# Mutating a helical minibinder against a bacterial DUF985 protein

The binder covers a patch of a bacterial DUF985 domain-containing protein where strands, loops and a short helical segment meet, mixing hydrophobic and polar side chains. All structures and binding effects described here are computed, and none has been measured.

Target sequence: MPNEISANTIIKQLKLEPHLEGGYFCRSFTSPHTIADRPAMSAIYYLLTKEQPLGTLHRNRSDILHFWQHGSPVNYTLVSPTGIIENIVMGPDLMAGQQLQMLVPGGYWKASELLNGDHGLISEAVCPGFDFSDHELADVTQIQRDYPQHWDALSRLIST

Starting binder, 67 residues: MARRRAKRILYRILREFAKLQRGKEPYTYDEFERAVLEAARDDPGLFEAAADLLEQYAGFFRFYLPR

Binder helix 1 runs past target Leu20 and the stretch from Asp131 to Asp139, and reaches the target's C-terminus. Helix 3 lies against target Pro18, His19, Leu20 and Phe25. Mutations are always in the binder, and each variant is built from and compared with the incumbent, the best design so far.

## Tyr11Ser/Asp52Ala/Phe60Leu

Tyr11 in helix 1 sits among target Leu20, Phe132, His135 and Leu137 and hydrogen-bonds to target Glu21. In helix 3, Phe60 covers target His19, Leu20 and Phe25, while Asp52 has no lasting contact.

The combination is predicted to be severely damaging. No reliable binding pose emerges, plausibly because two interface rings disappear together.

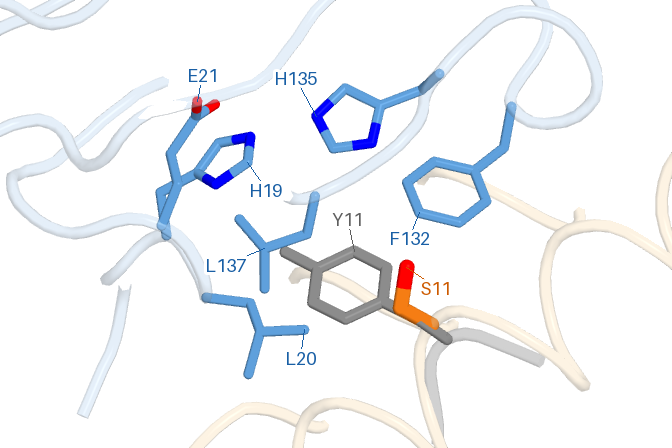
Tyr11Ser, with the old side chain gray, the new one orange, and target residues including Leu20, Glu21 and Phe132 blue. Each close-up shows one of several predicted models, with close polar atoms joined by dashes; only those that persist from model to model count as bonds in the text.

## Leu14Gln/Tyr57Met/Tyr64Lys

Leu14 in helix 1 touches target Phe132. From helix 3, Tyr57 lies along target Pro18, His19 and Leu20, and Tyr64 meets target Phe25, Phe130 and Phe132.

Predictions rate this variant as highly damaging. Its placement is uncertain, but an amide and a charged amine probably suit the target's phenylalanine cluster poorly.

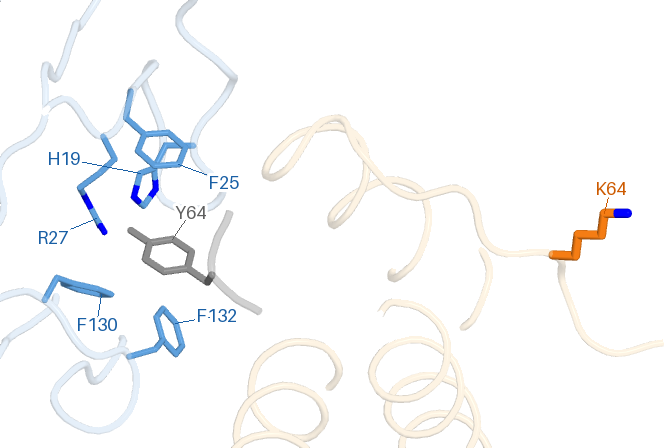
Tyr64Lys, overlaid on the incumbent's pose, near target Phe25, Phe130 and Phe132.

## Ala18Lys/Phe61Asp/Arg67Phe

Ala18 in helix 1 fits against target Phe132 and Ser133, and Phe61 in helix 3 against target Leu20. The terminal Arg67 has no regular partner.

The predicted effect is severely damaging, and no dependable complex forms. Lysine may crowd the space that alanine fills, and aspartate would be costly to bury beside a leucine.

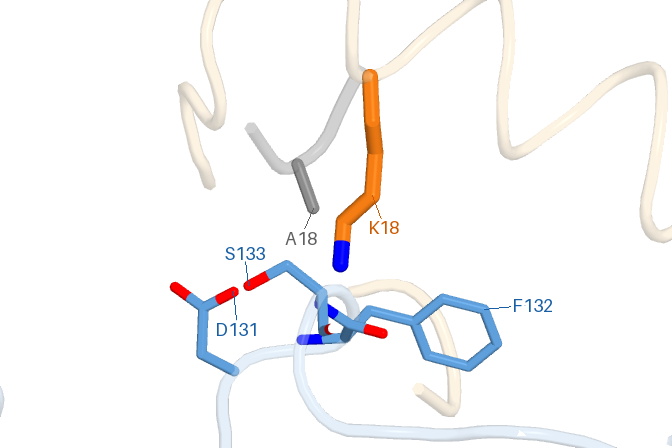
Ala18Lys, overlaid on the incumbent's pose, beside target Asp131, Phe132 and Ser133.

## Arg4Met/Lys19Asn/Phe60Leu

In helix 1, Arg4 grazes target Val140, Ser159 and Thr160, and Lys19 rests on target Ser133. Phe60 covers target His19, Leu20 and Phe25.

Together the mutations are predicted to be damaging. Met4 settles on target Thr160, Asn19 only brushes the serine, and Leu60 keeps the ring's partners. Binder Arg8 loses its salt bridge to target Asp139. Looser packing could contribute, though no single cause is isolated.

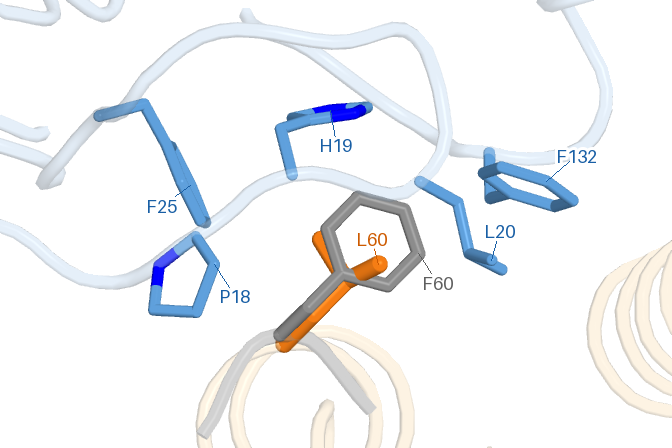
Phe60Leu beside target His19, Leu20 and Phe25.

## Lys7Leu/Tyr11Ile/Gln56Gly

Lys7 in helix 1 leans on target Leu20 and hydrogen-bonds to target Ser159 and the Thr160 backbone. Tyr11 bridges the target segments around Leu20 and Phe132, while Gln56 in helix 3 makes no consistent contact.

This set is predicted to be damaging. Leu7 touches target Leu20 and Leu137, Ile11 retains only target Leu20 and Phe132, and Gly56 skims target Pro18. Hydrophobic contact survives, but apparently does not make up for the lost hydrogen bonds and ring surface.

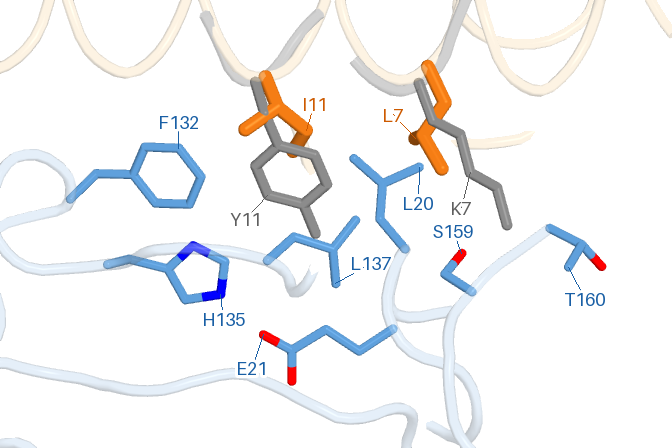
Tyr11Ile and Lys7Leu among target Leu20, Glu21, Phe132, Leu137 and Ser159.

## Arg8Gln/Leu14Met/Glu25Asn

Arg8 in helix 1 forms a salt bridge with target Asp139, and Leu14 touches target Phe132. Glu25 occupies a loop without a stable target partner.

The variant is predicted to be advantageous and becomes the incumbent. Gln8 hydrogen-bonds to the backbone of target Ala138, while Asn25 stays unengaged. Met14 keeps the contact with target Phe132, which binder Arg15 now joins. The backbone bond or methionine's flexible fit against the ring may explain the gain.

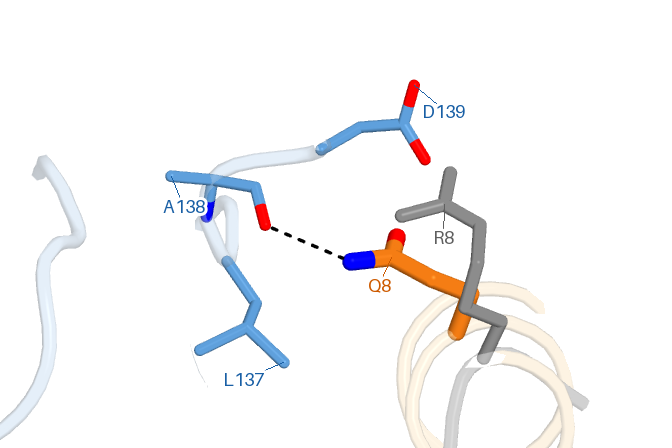
Arg8Gln beside target Leu137, Ala138 and Asp139.

## Tyr11Gln/Met14Gln/Phe60Asp

Tyr11, Met14 and Phe60 all touch target Phe132 in the incumbent, and the two rings also cover target Leu20.

Replacing them is predicted to be severely damaging. The binder finds no convincing pose, probably because polar groups now face the hydrophobic centre of the site.

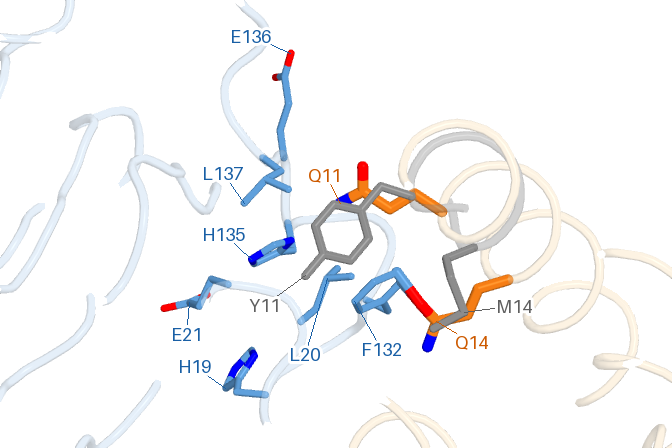
Tyr11Gln and Met14Gln near target Leu20, Phe132 and His135.

## Arg22Phe

Arg22 in helix 1 makes a salt bridge to target Asp131 and a hydrogen bond to target Ser133, although it lies near the like-charged target Arg38.

This mutation is predicted to be damaging. Phe22 finds no lasting partner, and binder Ala18 loses contact with the serine. The lost polar bonds seem to outweigh any relief from repulsion.

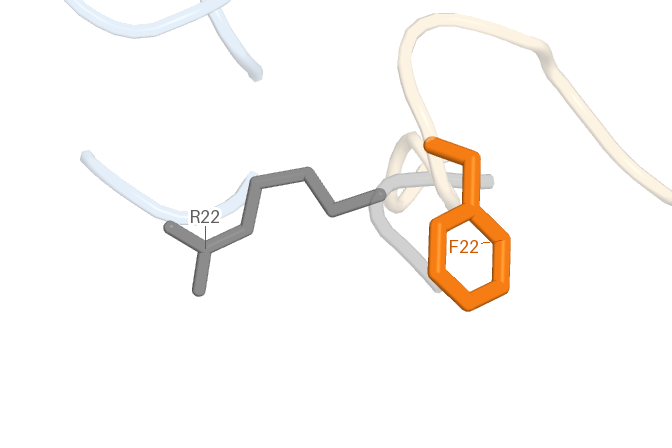
Arg22Phe, with the old binder overlaid on the new pose and no target residue close enough to draw.

## Gln8His/Arg15Leu/Gly59Val

Gln8 bonds to the backbone of target Ala138, and Arg15 in helix 1 lies over target Phe132 and Ser133. Gly59 in helix 3 grazes target Glu17.

The predicted result is highly damaging. His8 disengages, Leu15 keeps the arginine's packing partners, and Val59 meets the glutamate. Binder Tyr11 trades its bond to target Glu21 for bonds to target His135 and Glu136, suggesting a less favorable seating of helix 1.

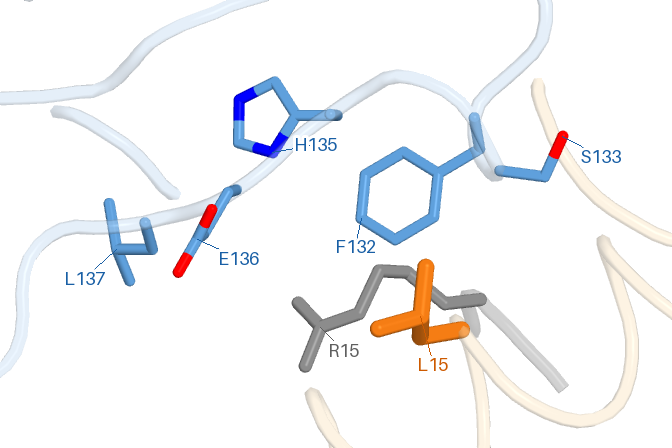
Arg15Leu beside target Phe132, Ser133 and His135.

## Val36Ser

Val36 belongs to helix 2 and has no persistent contact with the target.

Serine here is predicted to be advantageous and is carried forward. It makes no steady contact either, but binder Lys7 gains packing against target Leu137, and binder Gln8 bonds to that leucine's backbone. The effect seems indirect, and the contacts do not reveal how it arises.

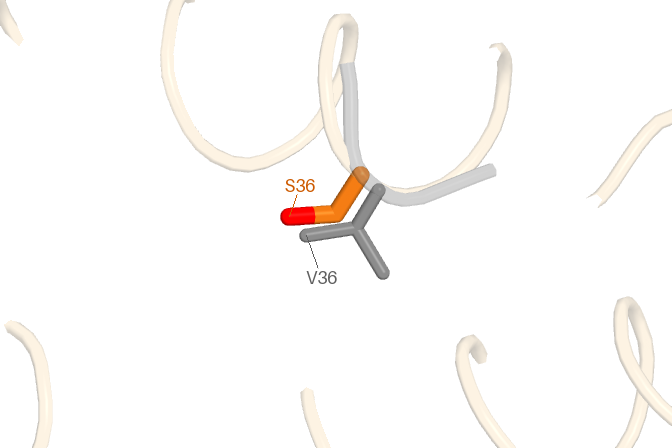
Val36Ser, with no target residue close enough to draw.

## Tyr11Ser

Tyr11 still nestles among target Leu20, Phe132, His135 and Leu137, hydrogen-bonded to target Glu21.

On its own, the mutation is predicted to be severely damaging. Ser11 scarcely reaches the target, and binder Lys7 and Gln8 let go of target Leu137. A hydroxyl apparently achieves little without the ring that positions it and fills the space.

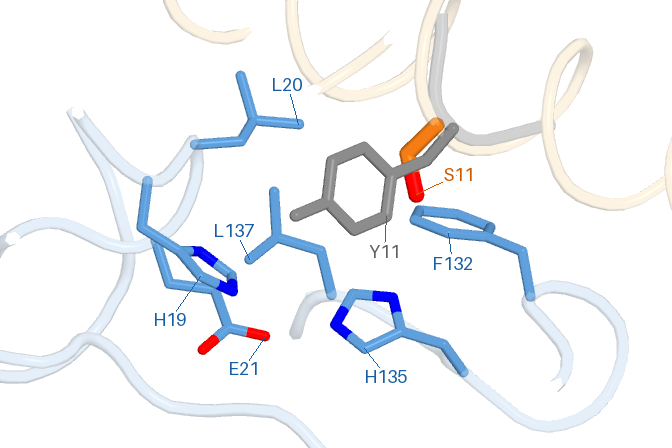
Tyr11Ser among target Leu20, Glu21, Phe132, His135 and Leu137.

## Gln56Ile

Gln56 sits in helix 3 without a regular target partner.

Isoleucine is predicted to be damaging. It brushes target Pro18, and binder Arg3 gains a hydrogen bond to the backbone of target Thr160. These contacts do not explain the decline.

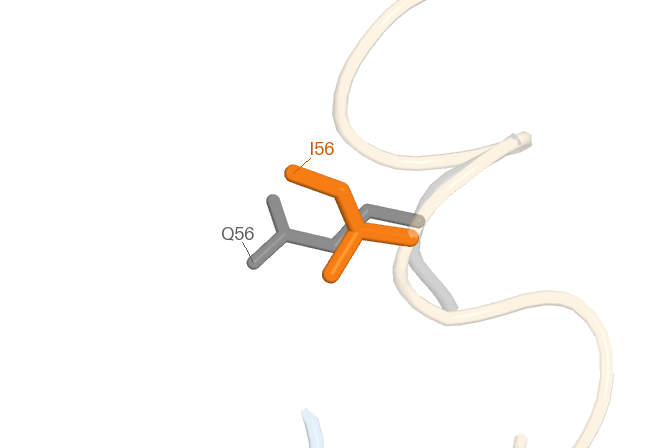
Gln56Ile, with no target residue within drawing range.

## Lys7Leu

Lys7 lays its hydrocarbon stem against target Leu20 and Leu137 and hydrogen-bonds to target Ser159 and Thr160.

The swap is predicted to be severely damaging, leaving no trustworthy pose. Leucine's inability to bond to the target's tail is a likely cause. The earlier variant containing Lys7Leu does keep a pose, so the severity seems to depend on context.

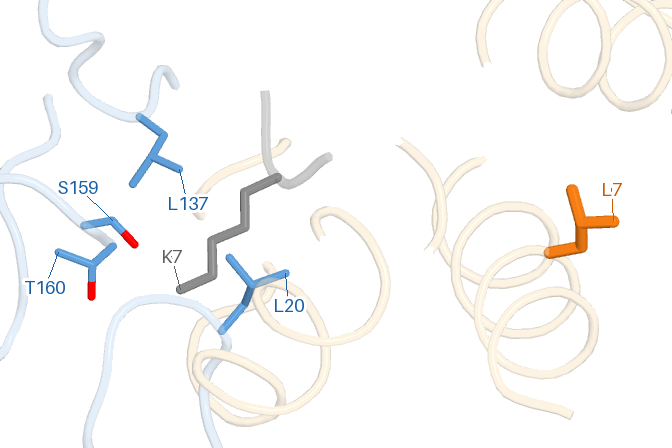
Lys7Leu, overlaid on the incumbent's pose, near target Leu20, Leu137, Ser159 and Thr160.

## Phe63Lys

Phe63 in helix 3 rests against target Phe25 and Cys26.

A highly damaging effect is predicted. The complex cannot be modelled with confidence, perhaps because a charge replaces a ring against a nonpolar surface.

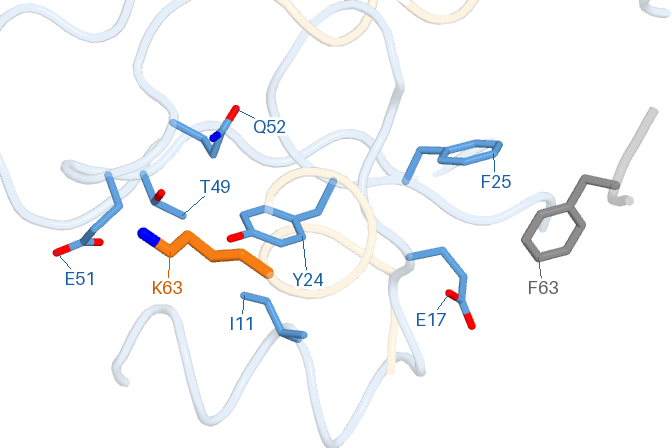
Phe63Lys, overlaid on the incumbent's pose, with target residues including Glu17, Tyr24 and Phe25.

## Arg4Ala/Arg15Lys/Gln56Ile

Arg4 touches target Val140 and bonds to the backbone of target Ser159. Arg15 covers target Phe132 and Ser133 and bonds to the backbone of target His135. Gln56 has no consistent partner.

This variant is predicted to be damaging. Ala4 meets target Thr160, Lys15 bonds to the backbones of target Ser133 and His135, and Ile56 skims target Pro18. Binder Gln8 loses its backbone bonds. Gln56Ile, unfavorable alone, may account for some of the loss.

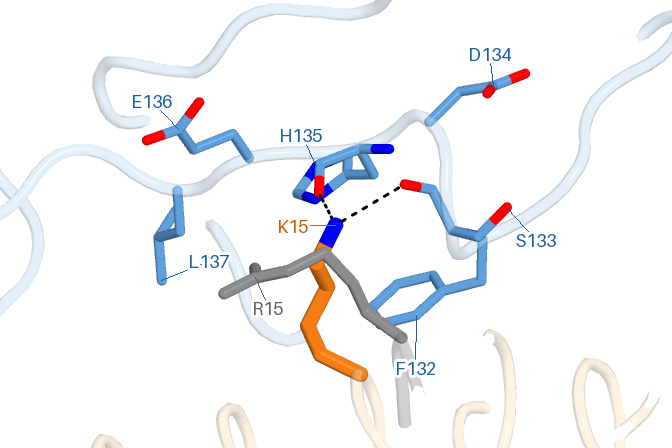
Arg15Lys beside target Phe132, Ser133 and His135.

## Met1Ser/Arg4Ala/Phe63Thr

The N-terminal Met1 has no lasting contact. Arg4 engages target Val140 and Ser159, and Phe63 lies on target Phe25 and Cys26.

The combination is predicted to be advantageous and replaces the incumbent. Ser1 grazes target Thr160, and Ala4 packs against it. Thr63 keeps contact with target Phe25, while binder Tyr64 gains target Arg27. Small, uncharged threonine may leave room for that tyrosine without lysine's burial cost, but the credit cannot be assigned to one mutation.

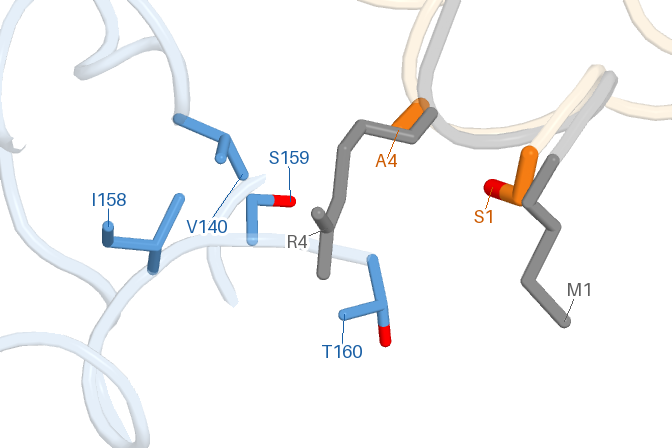
Arg4Ala and Met1Ser near target Val140, Ser159 and Thr160.

## The resulting design

The best design overall carries Met1Ser/Arg4Ala/Arg8Gln/Leu14Met/Glu25Asn/Val36Ser/Phe63Thr. It is predicted to be far better than the start, with a confidently modelled interface.

Final binder: SARARAKQILYRIMREFAKLQRGKNPYTYDEFERASLEAARDDPGLFEAAADLLEQYAGFFRTYLPR

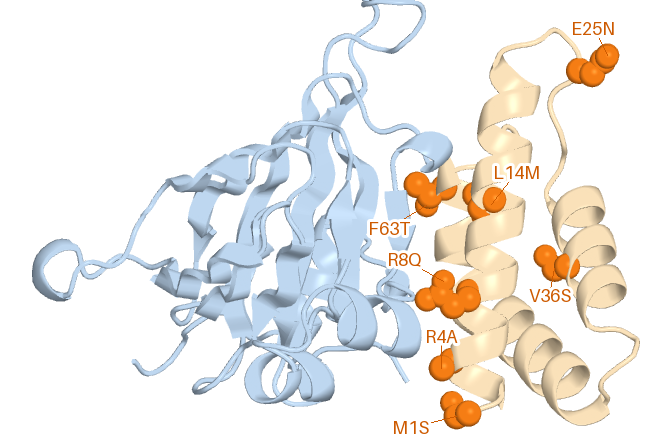
The final complex, with the target pale blue, the binder pale orange, and side chains that differ from the start as orange spheres.

## What this target wants from a binder

The predictions favor hydrophobic cover over target Leu20, Phe25 and Phe132, bordered by hydrogen bonds. Single mutations give the clearest support to binder Tyr11, whose ring bridges the site while its hydroxyl reaches target Glu21, and binder Lys7, which combines packing with bonds to the target's tail. Arginine is also favored over phenylalanine at binder position 22, although it is not among the final design's steady contacts.

Combined mutations suggest keeping the binder's aromatic Tyr57, Phe60, Phe61 and Tyr64, methionine or leucine at 14, and a small residue at 18. The best design reaches the target's backbone through Gln8 and Arg15. Binder position 63 accommodates phenylalanine or threonine, and away from the contacts serine is favored over valine at 36.

The predictions argue against shrinking binder Tyr11, removing the amine at position 7, placing isoleucine at 56, or introducing charges where helix 3 meets the hydrophobic patch.